# Redesigning a minibinder against a NadR/Ttd14 AAA domain-containing protein

The surface covered by the binder spans several helices and their adjoining loops, and mixes aromatic, aliphatic and charged side chains. It belongs to a NadR/Ttd14 AAA domain-containing protein from unclassified Bacteroidota, and the sequence used may be just one domain of it.

Target: MKKIVLIGAESTGKTTMAKQLAKYYNTIFLHEYAREYIENLKRNYCYKDLIKISKKQIELENKYKKKANKYFFLDTDLIITKIWFLEVFKKIPYFLEKKILENKADLYLIMATDIKWEFDKTRENGNQKIRNYLQNLYEKELINYNFNYEIIKGKNEKRFENALLKIENFFSKKIIF

Starting minibinder, 77 residues: QREEFGVSPSGYKQAKEIFEEVKASSSSSSLSSLLFFSKDSFSFLFLRGFLEVVARESKDEEDKRLIRRELEEAARQ

The two are predicted to dock like this:
């Protein structure tokens, strides 16, 4: 079983891609637990909330990987959570680094910010700045860990086809004549 | 909780620039527009965390009140 993690901001089509890939490979994907936790929170989040989110995400990953076939797709990762800790709280919990290394994916797919969201002019520029900033941080962390990643670009069906190509090329390179 | 929020210098700069741009727009819904993001969006969660620090560090009492009021309202959704 190979673990494939999708990384990117919400507006990059990350969740839609995870669903499409899981359907194509007849397997499952794991939703980001942070959404459920924050949706039910009636106050602004704090450091302890991120700790709870991190631990629950690890638990859910271990539970659901038993149901996956050849591939297991994840709509988030502890690298995203690490950046969240560092950017907002300037510190990380003692267990996080070890868990990132232990739970290393076989491949990371970075969803590029080339998708356009022009439904509201006022929000568009602010969203793009934050998305680009976070995507740069995500890539830097993957490079620092020397983790395998590919950047997925394109629109609509081509974006999905590009993801398939990157996955197949990465895992199917065993025999070259 | 507010004391718990730290500062990433570059992240703080991004959030402060966005807040100042929204404030300068003169729109009555400008800060609401800043917090319009889905509450499960990472960009929105990032901004909510950093806006706590912007409010804490601001010497402008009107800015502090506005930011905290909007953060409390967003949390009730």
């Amino acid at each position: 079983m190979k673990k494939i993690v999708l990384i990117g901001a919400e507006s990059t089509g990350k969740t839609t891609m995870a669903k499409q890939l899981a359907k194509y490979y007849n397997t499952i994907f794991l939703h980001e637990y942070a959404r459920e936790y924050i949706e039910n929170l009636k106050r602004n989040y704090c450091y302890k909330d991120l700790i709870k989110i991190s631990k629950k995400q690890i638990e859910l990953e271990n539970k659901y990987k038993k149901k996956a076939n050849k591939y297991f797709f994840l709509d988030t990762d502890l690298i995203i959570t690490k950046i969240w800790f560092l950017e907002v709280f300037k510190k990380i919990p003692y267990f996080l680094e070890k868990k990132i290394l232990e739970n290393k994916a076989d491949l990371y797919l970075i969803m590029a910010t080339d998708i356009k969201w022009e439904f509201d002019k006022t929000r568009e520029n602010g969203n793009q700045k934050i998305r680009n900033y976070l995507q740069n941080l995500y890539e830097k962390e993957l490079i620092n860990y020397n983790f395998n990643y590919e950047i997925i670009k394109g629109k609509n069906e081509k974006r999905f086809e590009n993801a398939l190509l990157k996955i197949e090329n990465f895992f199917s390179k065993k025999i070259i004549f | 909780q507010r004391e718990e929020f730290g500062v990433s210098p570059s992240g703080y700069k991004q959030a402060k620039e966005i807040f100042e741009e929204v404030k300068a727009s003169s729109s009555s819904s400008s800060l609401s527009s800043l917090l319009f993001f889905s509450k499960d969006s990472f960009s929105f969660l990032f901004l909510r965390g950093f806006l706590e620090v912007v409010a804490r560090e601001s010497k402008d009492e009107e800015d502090k009140r506005l930011i905290r009021r909007e953060l409390e309202e967003a949390a009730r959704q």

Every structure here is computed, and every gain, loss or tie is likewise an estimate, not a measurement. Each design is built on the best one so far, called the incumbent, and compared with it. Replacements are always in the binder, and residues of the target are labelled as such.

## L47E

With L47E, the predicted affinity for the target falls. The replacement puts a negative charge in place of a hydrophobic side chain in helix 3. Neither this design nor the starting one can be placed reliably on the target, so contacts cannot explain the drop.

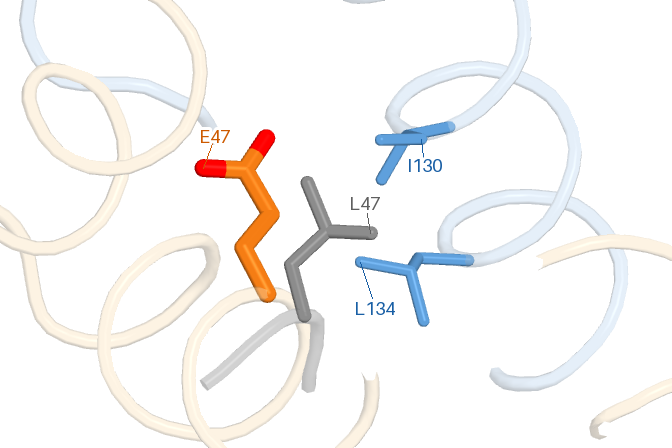
L47E with target I130 and L134, the old binder laid onto the new pose, showing the old side chain in gray, the new in orange and target residues in blue. Each close-up shows one of several predicted models, with close polar atoms joined by dashes; the text goes by what most predictions agree on, which may be fewer bonds.

## S33G

Next to the incumbent, the S33G variant is predicted to bind about equally well. Glycine removes a hydroxyl-bearing side chain from helix 2 and frees the backbone. The placement stays uncertain, and serine is kept.

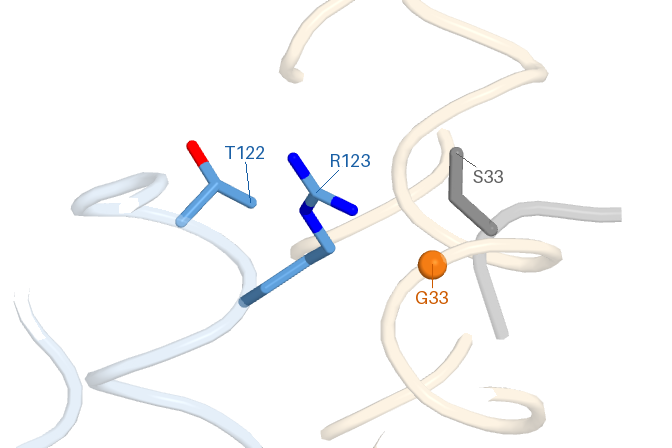
S33G with target T122 and R123.

## S8N + G11R

As for S8N + G11R, the binder ends up with weaker predicted binding. A loop serine becomes an amide, and a glycine in helix 1 becomes long and positively charged. With no dependable pose, neither can be singled out.

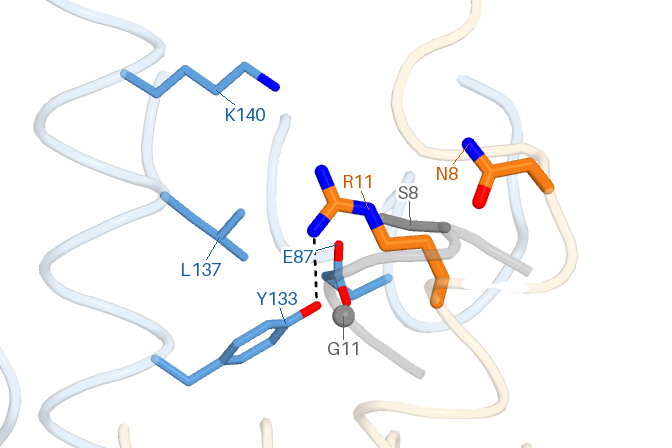
S8N + G11R with target E87, Y133, L137 and K140, the old binder laid onto the new pose.

## S8L + L45Y

Computed binding strength for S8L + L45Y seems lower than for the incumbent. Loop position 8 loses its hydroxyl, while helix 3 gains a bulky aromatic ring. How the binder sits remains unresolved, and so does the cause.

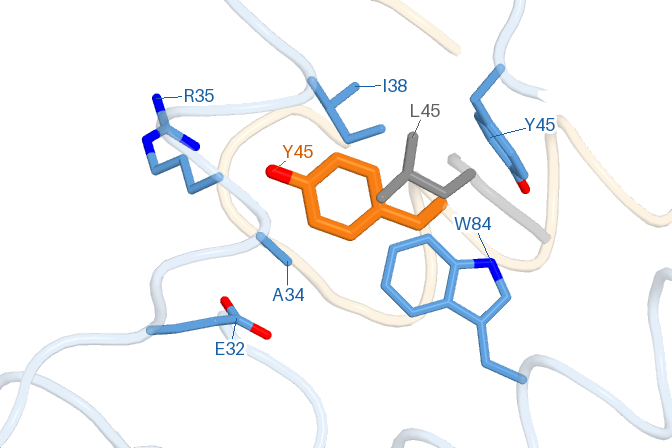
L45Y with target I38, Y45 and W84.

## F5W + F50D

The predicted effect of F5W + F50D on affinity is detrimental. One phenylalanine, in a loop, grows into tryptophan, and another, in helix 3, becomes a small acid. Aspartate generally suits helices poorly, but there are no trustworthy contacts to check an explanation against.

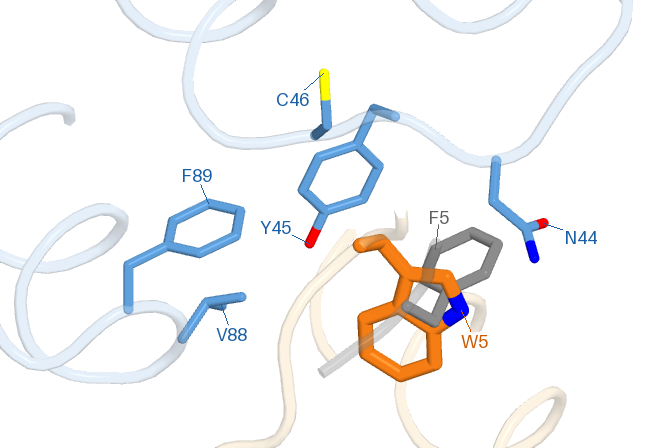
F5W with target Y45, V88 and F89, the old binder laid onto the new pose.

## V7Y + E21Y

Compared with the incumbent, the binder carrying V7Y + E21Y shows a predicted loss of affinity. Tyrosines replace a loop valine and a helix 1 glutamate. The added aromatic surface yields no convincing pose.

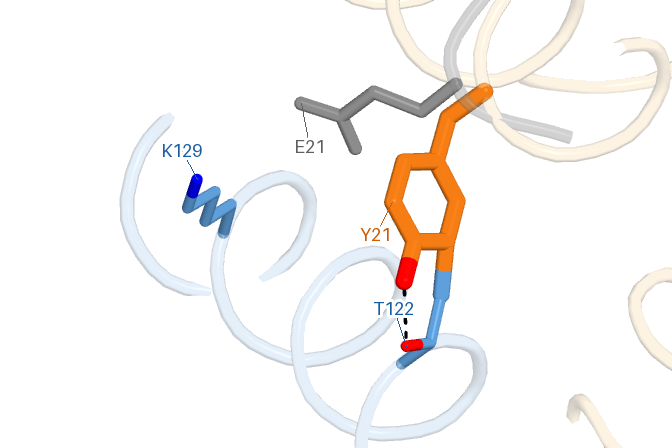
E21Y with target T122 and K129.

## E4D

With E4D, modelled affinity drops. This loop replacement keeps the charge and shortens the side chain by one carbon. Reach might matter here, although without a settled pose that is only a guess.

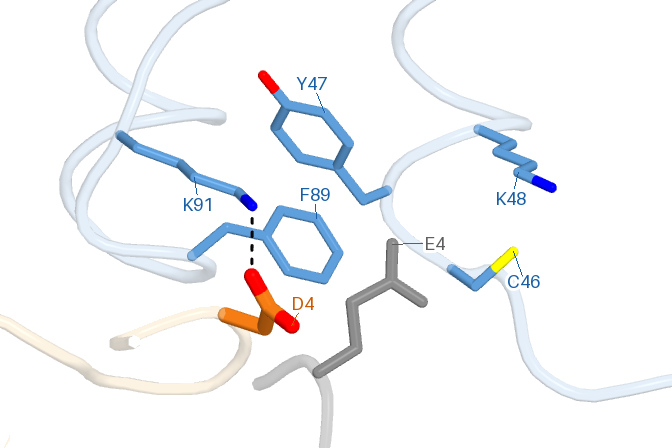
E4D with target Y47, F89 and K91.

## E4Q + E21K

Beside the incumbent, the E4Q + E21K variant is expected to bind worse. One acid is neutralized in the loop and another is reversed in charge in helix 1. Again no reliable interface shows why, and the starting sequence remains the incumbent.

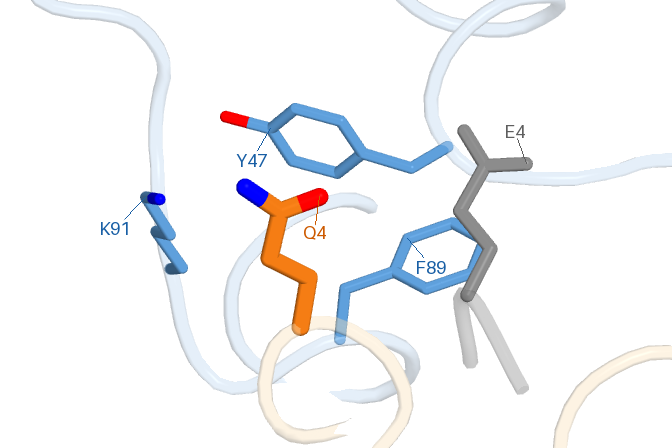
E4Q with target Y47, F89 and K91, the old binder laid onto the new pose.

## Q14L

As for Q14L, the binder is predicted to bind far better. It now takes up a well-defined position, with L14 in helix 1 resting against target K129, I130 and Y133.

An isoleucine, a tyrosine ring and the hydrocarbon stem of a lysine together make a largely nonpolar patch. Leucine can cover it without burying a polar amide, and it also favors helices, both plausible reasons for the gain. This lone replacement earns the credit, and the design becomes the incumbent.

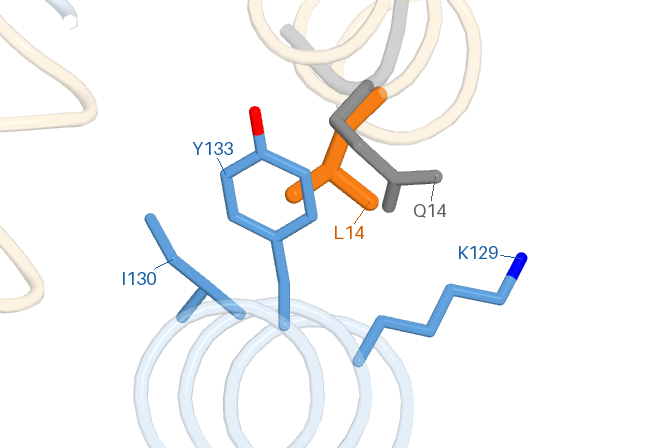
Q14L with target K129, I130 and Y133.

## F37E + S38D

Predicted binding strength for F37E + S38D is higher than for the incumbent. F37, in helix 2, lies against target W117 and R123, whereas E37 holds no lasting contact in this model. In the following loop, S38 has no consistent partner and D38 only grazes target S11. Binder S10 also loses its hydrogen bond to target Y133.

These contacts do not account for the gain. Added negative charge may suit a region with target R123 and R131 nearby, but that is an inference about the pair. Both replacements are carried forward.

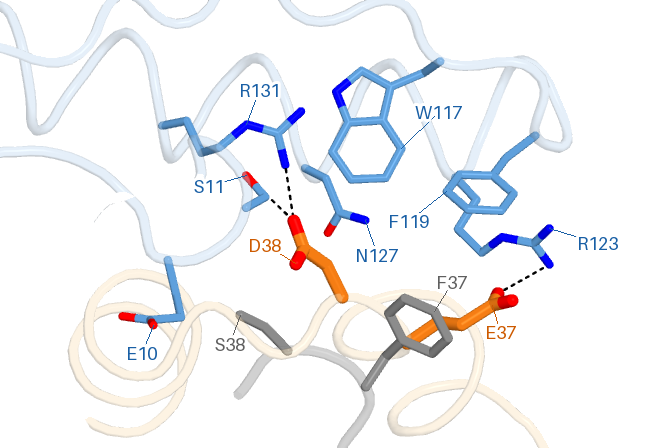
F37E + S38D with target S11, W117, R123 and R131.

## F5M + L45M

The expected effect of F5M + L45M on affinity is unfavorable. In the loop, M5 keeps phenylalanine's contacts with target Y45, V88 and F89. In helix 3, M45 retains leucine's packing with target I38 and W84 and the backbone hydrogen bond to target Y45, but stops packing against that tyrosine.

Binder E4 also loses its hydrogen bond to the backbone of target Y47 and its contact with target F89. Flexible methionines may support this region less firmly than the residues they replace. The incumbent stays.

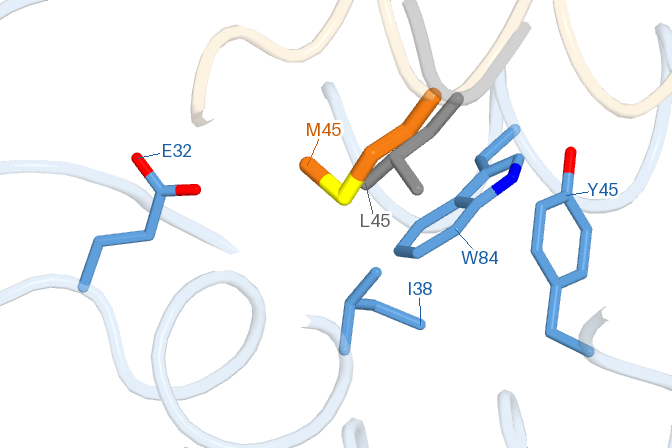
L45M with target I38, Y45 and W84.

## V7T + E17D

Relative to the incumbent, the binder carrying V7T + E17D shows a large predicted loss of affinity. V7, in the loop, only brushes target E87, V88 and K90, and E17, in helix 1, only brushes target K129. Neither new residue keeps a stable contact.

The whole binder shifts. Its G11 gains a backbone hydrogen bond to target E87 and its I18 meets target I130, but E4 lets go of target Y47 and F89, and F5 leaves target Y45. Lightly touching residues may still help position their neighbors. The pair is dropped.

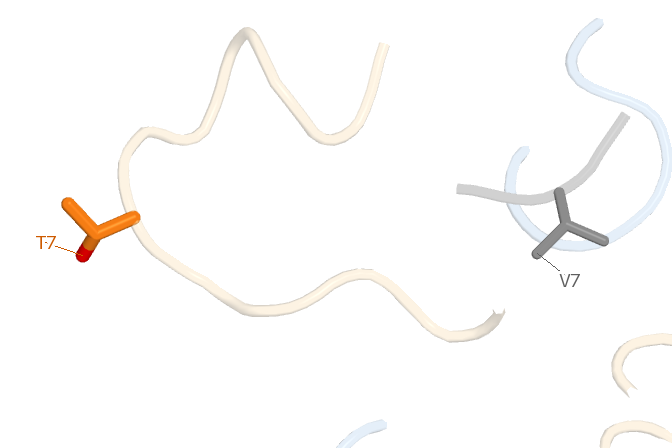
V7T, the old binder laid onto the new pose, with no target residue near enough to draw.

## F5M + F36A

With F5M + F36A, computed affinity declines. M5 still touches target V88 and F89 but loses target Y45. Position 36, in helix 2, has no regular contact with the target as either residue.

Binder V7, I18 and E52 pick up contacts, while binder L45 stops packing with target Y45, binder F50 leaves target Y133, and the bond from E4 to target Y47 disappears. Both designs containing F5M fare worse, which hints that a ring is preferred there, though neither isolates it. F5 and F36 are retained.

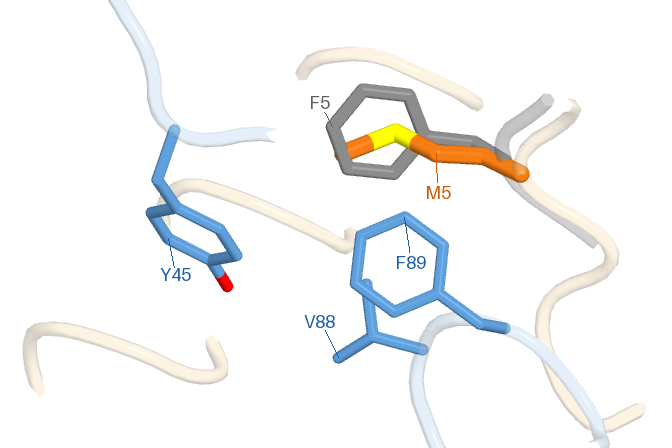
F5M with target Y45, V88 and F89.

## I18K + V22G

Against the incumbent, the I18K + V22G variant is modelled as the weaker binder. Both sites lie in helix 1. K18 preserves isoleucine's contact with target G126 and adds a hydrogen bond to target N127, while position 22 stays out of steady contact.

The salt bridge to target K129 passes from binder E21 to E17. Binder G11 loses its backbone hydrogen bond to target Y133, and F50 no longer packs with target I130. Glycine may loosen the helix, or lysine may sit poorly near target K129. Neither replacement is kept.

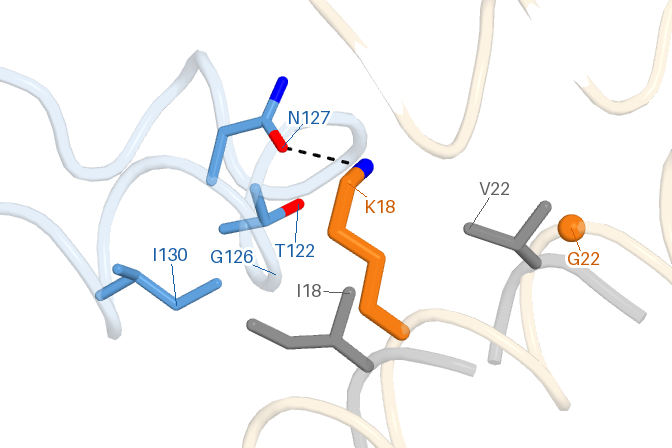
I18K + V22G with target T122, G126, N127 and I130.

## S41R

As for S41R, predicted binding ends up far worse. S41, in helix 3, makes only glancing contact with target E10. Arginine reaches target E39 and forms a salt bridge, but also brings its positive charge close to target R35.

New hydrogen bonds appear at binder G6, S10 and D38, yet E4 loses target Y47 and F89, and S8 stops packing with target E87. Repulsion and rearrangement probably outweigh the salt bridge, so serine stays.

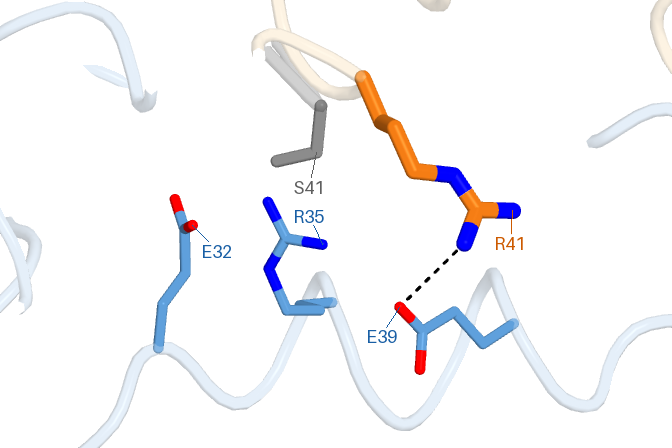
S41R with target E32, R35 and E39.

## F5Y + G6N

Binding strength for F5Y + G6N is computed to exceed the incumbent's. Y5 keeps the ring's packing with target Y45, V88 and F89 and adds a hydrogen bond to the backbone of target Y45. N6 preserves glycine's backbone-to-backbone bonds with target V88 and K90, extends them to F89, and packs against F89 and K90. Binder V7 now settles on target V88.

The loop seems to gain by adding contacts while keeping those it has. The two contributions cannot be separated, and both replacements are carried forward.

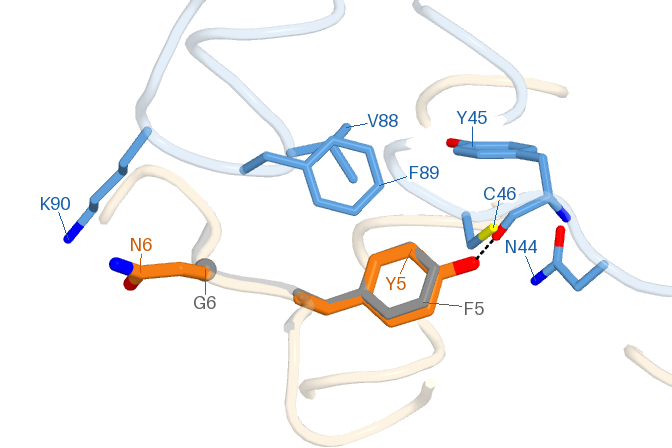
F5Y + G6N with target Y45, V88, F89 and K90.

## The resulting binder

The best design overall is F5Y + G6N + Q14L + F37E + S38D. It is predicted to bind far better than the starting sequence, through a confidently modelled interface.

Final sequence: QREEYNVSPSGYKLAKEIFEEVKASSSSSSLSSLLFEDKDSFSFLFLRGFLEVVARESKDEEDKRLIRRELEEAARQ

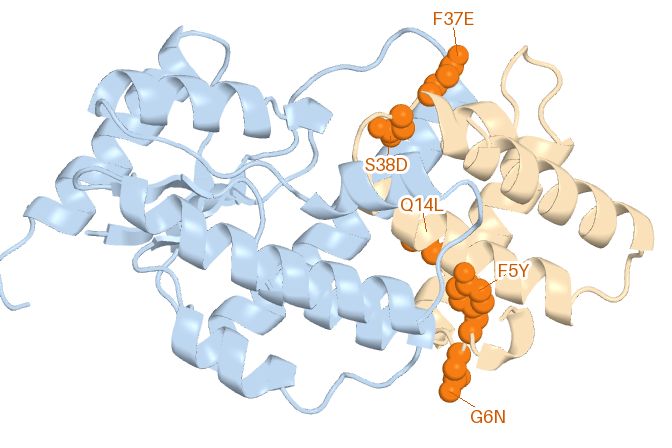
The whole final complex, with the target in pale blue, the binder in pale orange and side chains that differ from the start as orange spheres.

## What this target wants

The predictions favor a hydrophobic residue at binder position 14, where leucine covers target K129, I130 and Y133. They also favor a closely fitted loop, with glutamate at 4, tyrosine at 5, asparagine at 6, valine at 7 and serine at 8. This stretch engages target Y45, Y47 and E87 to K90, often through backbone hydrogen bonds.

In the final model, helix 3 supplies a nonpolar core. Its F42, L45 and F46 all meet target W84, while F50 covers target V88, I130 and Y133. Acids pair with the target's basic residues: binder E21 with K129, D40 with R131, and E37, in this model, with R123. These roles rest mainly on modelled contacts, not on isolated replacements.

The predictions argue against arginine at binder position 41 and aspartate at 4 and, from paired replacements only, against methionine at 5 or 45, V7T + E17D and I18K + V22G. A new salt bridge or hydrogen bond is not expected to pay off when it comes at the cost of the loop's grip or the contacts around target I130 and Y133.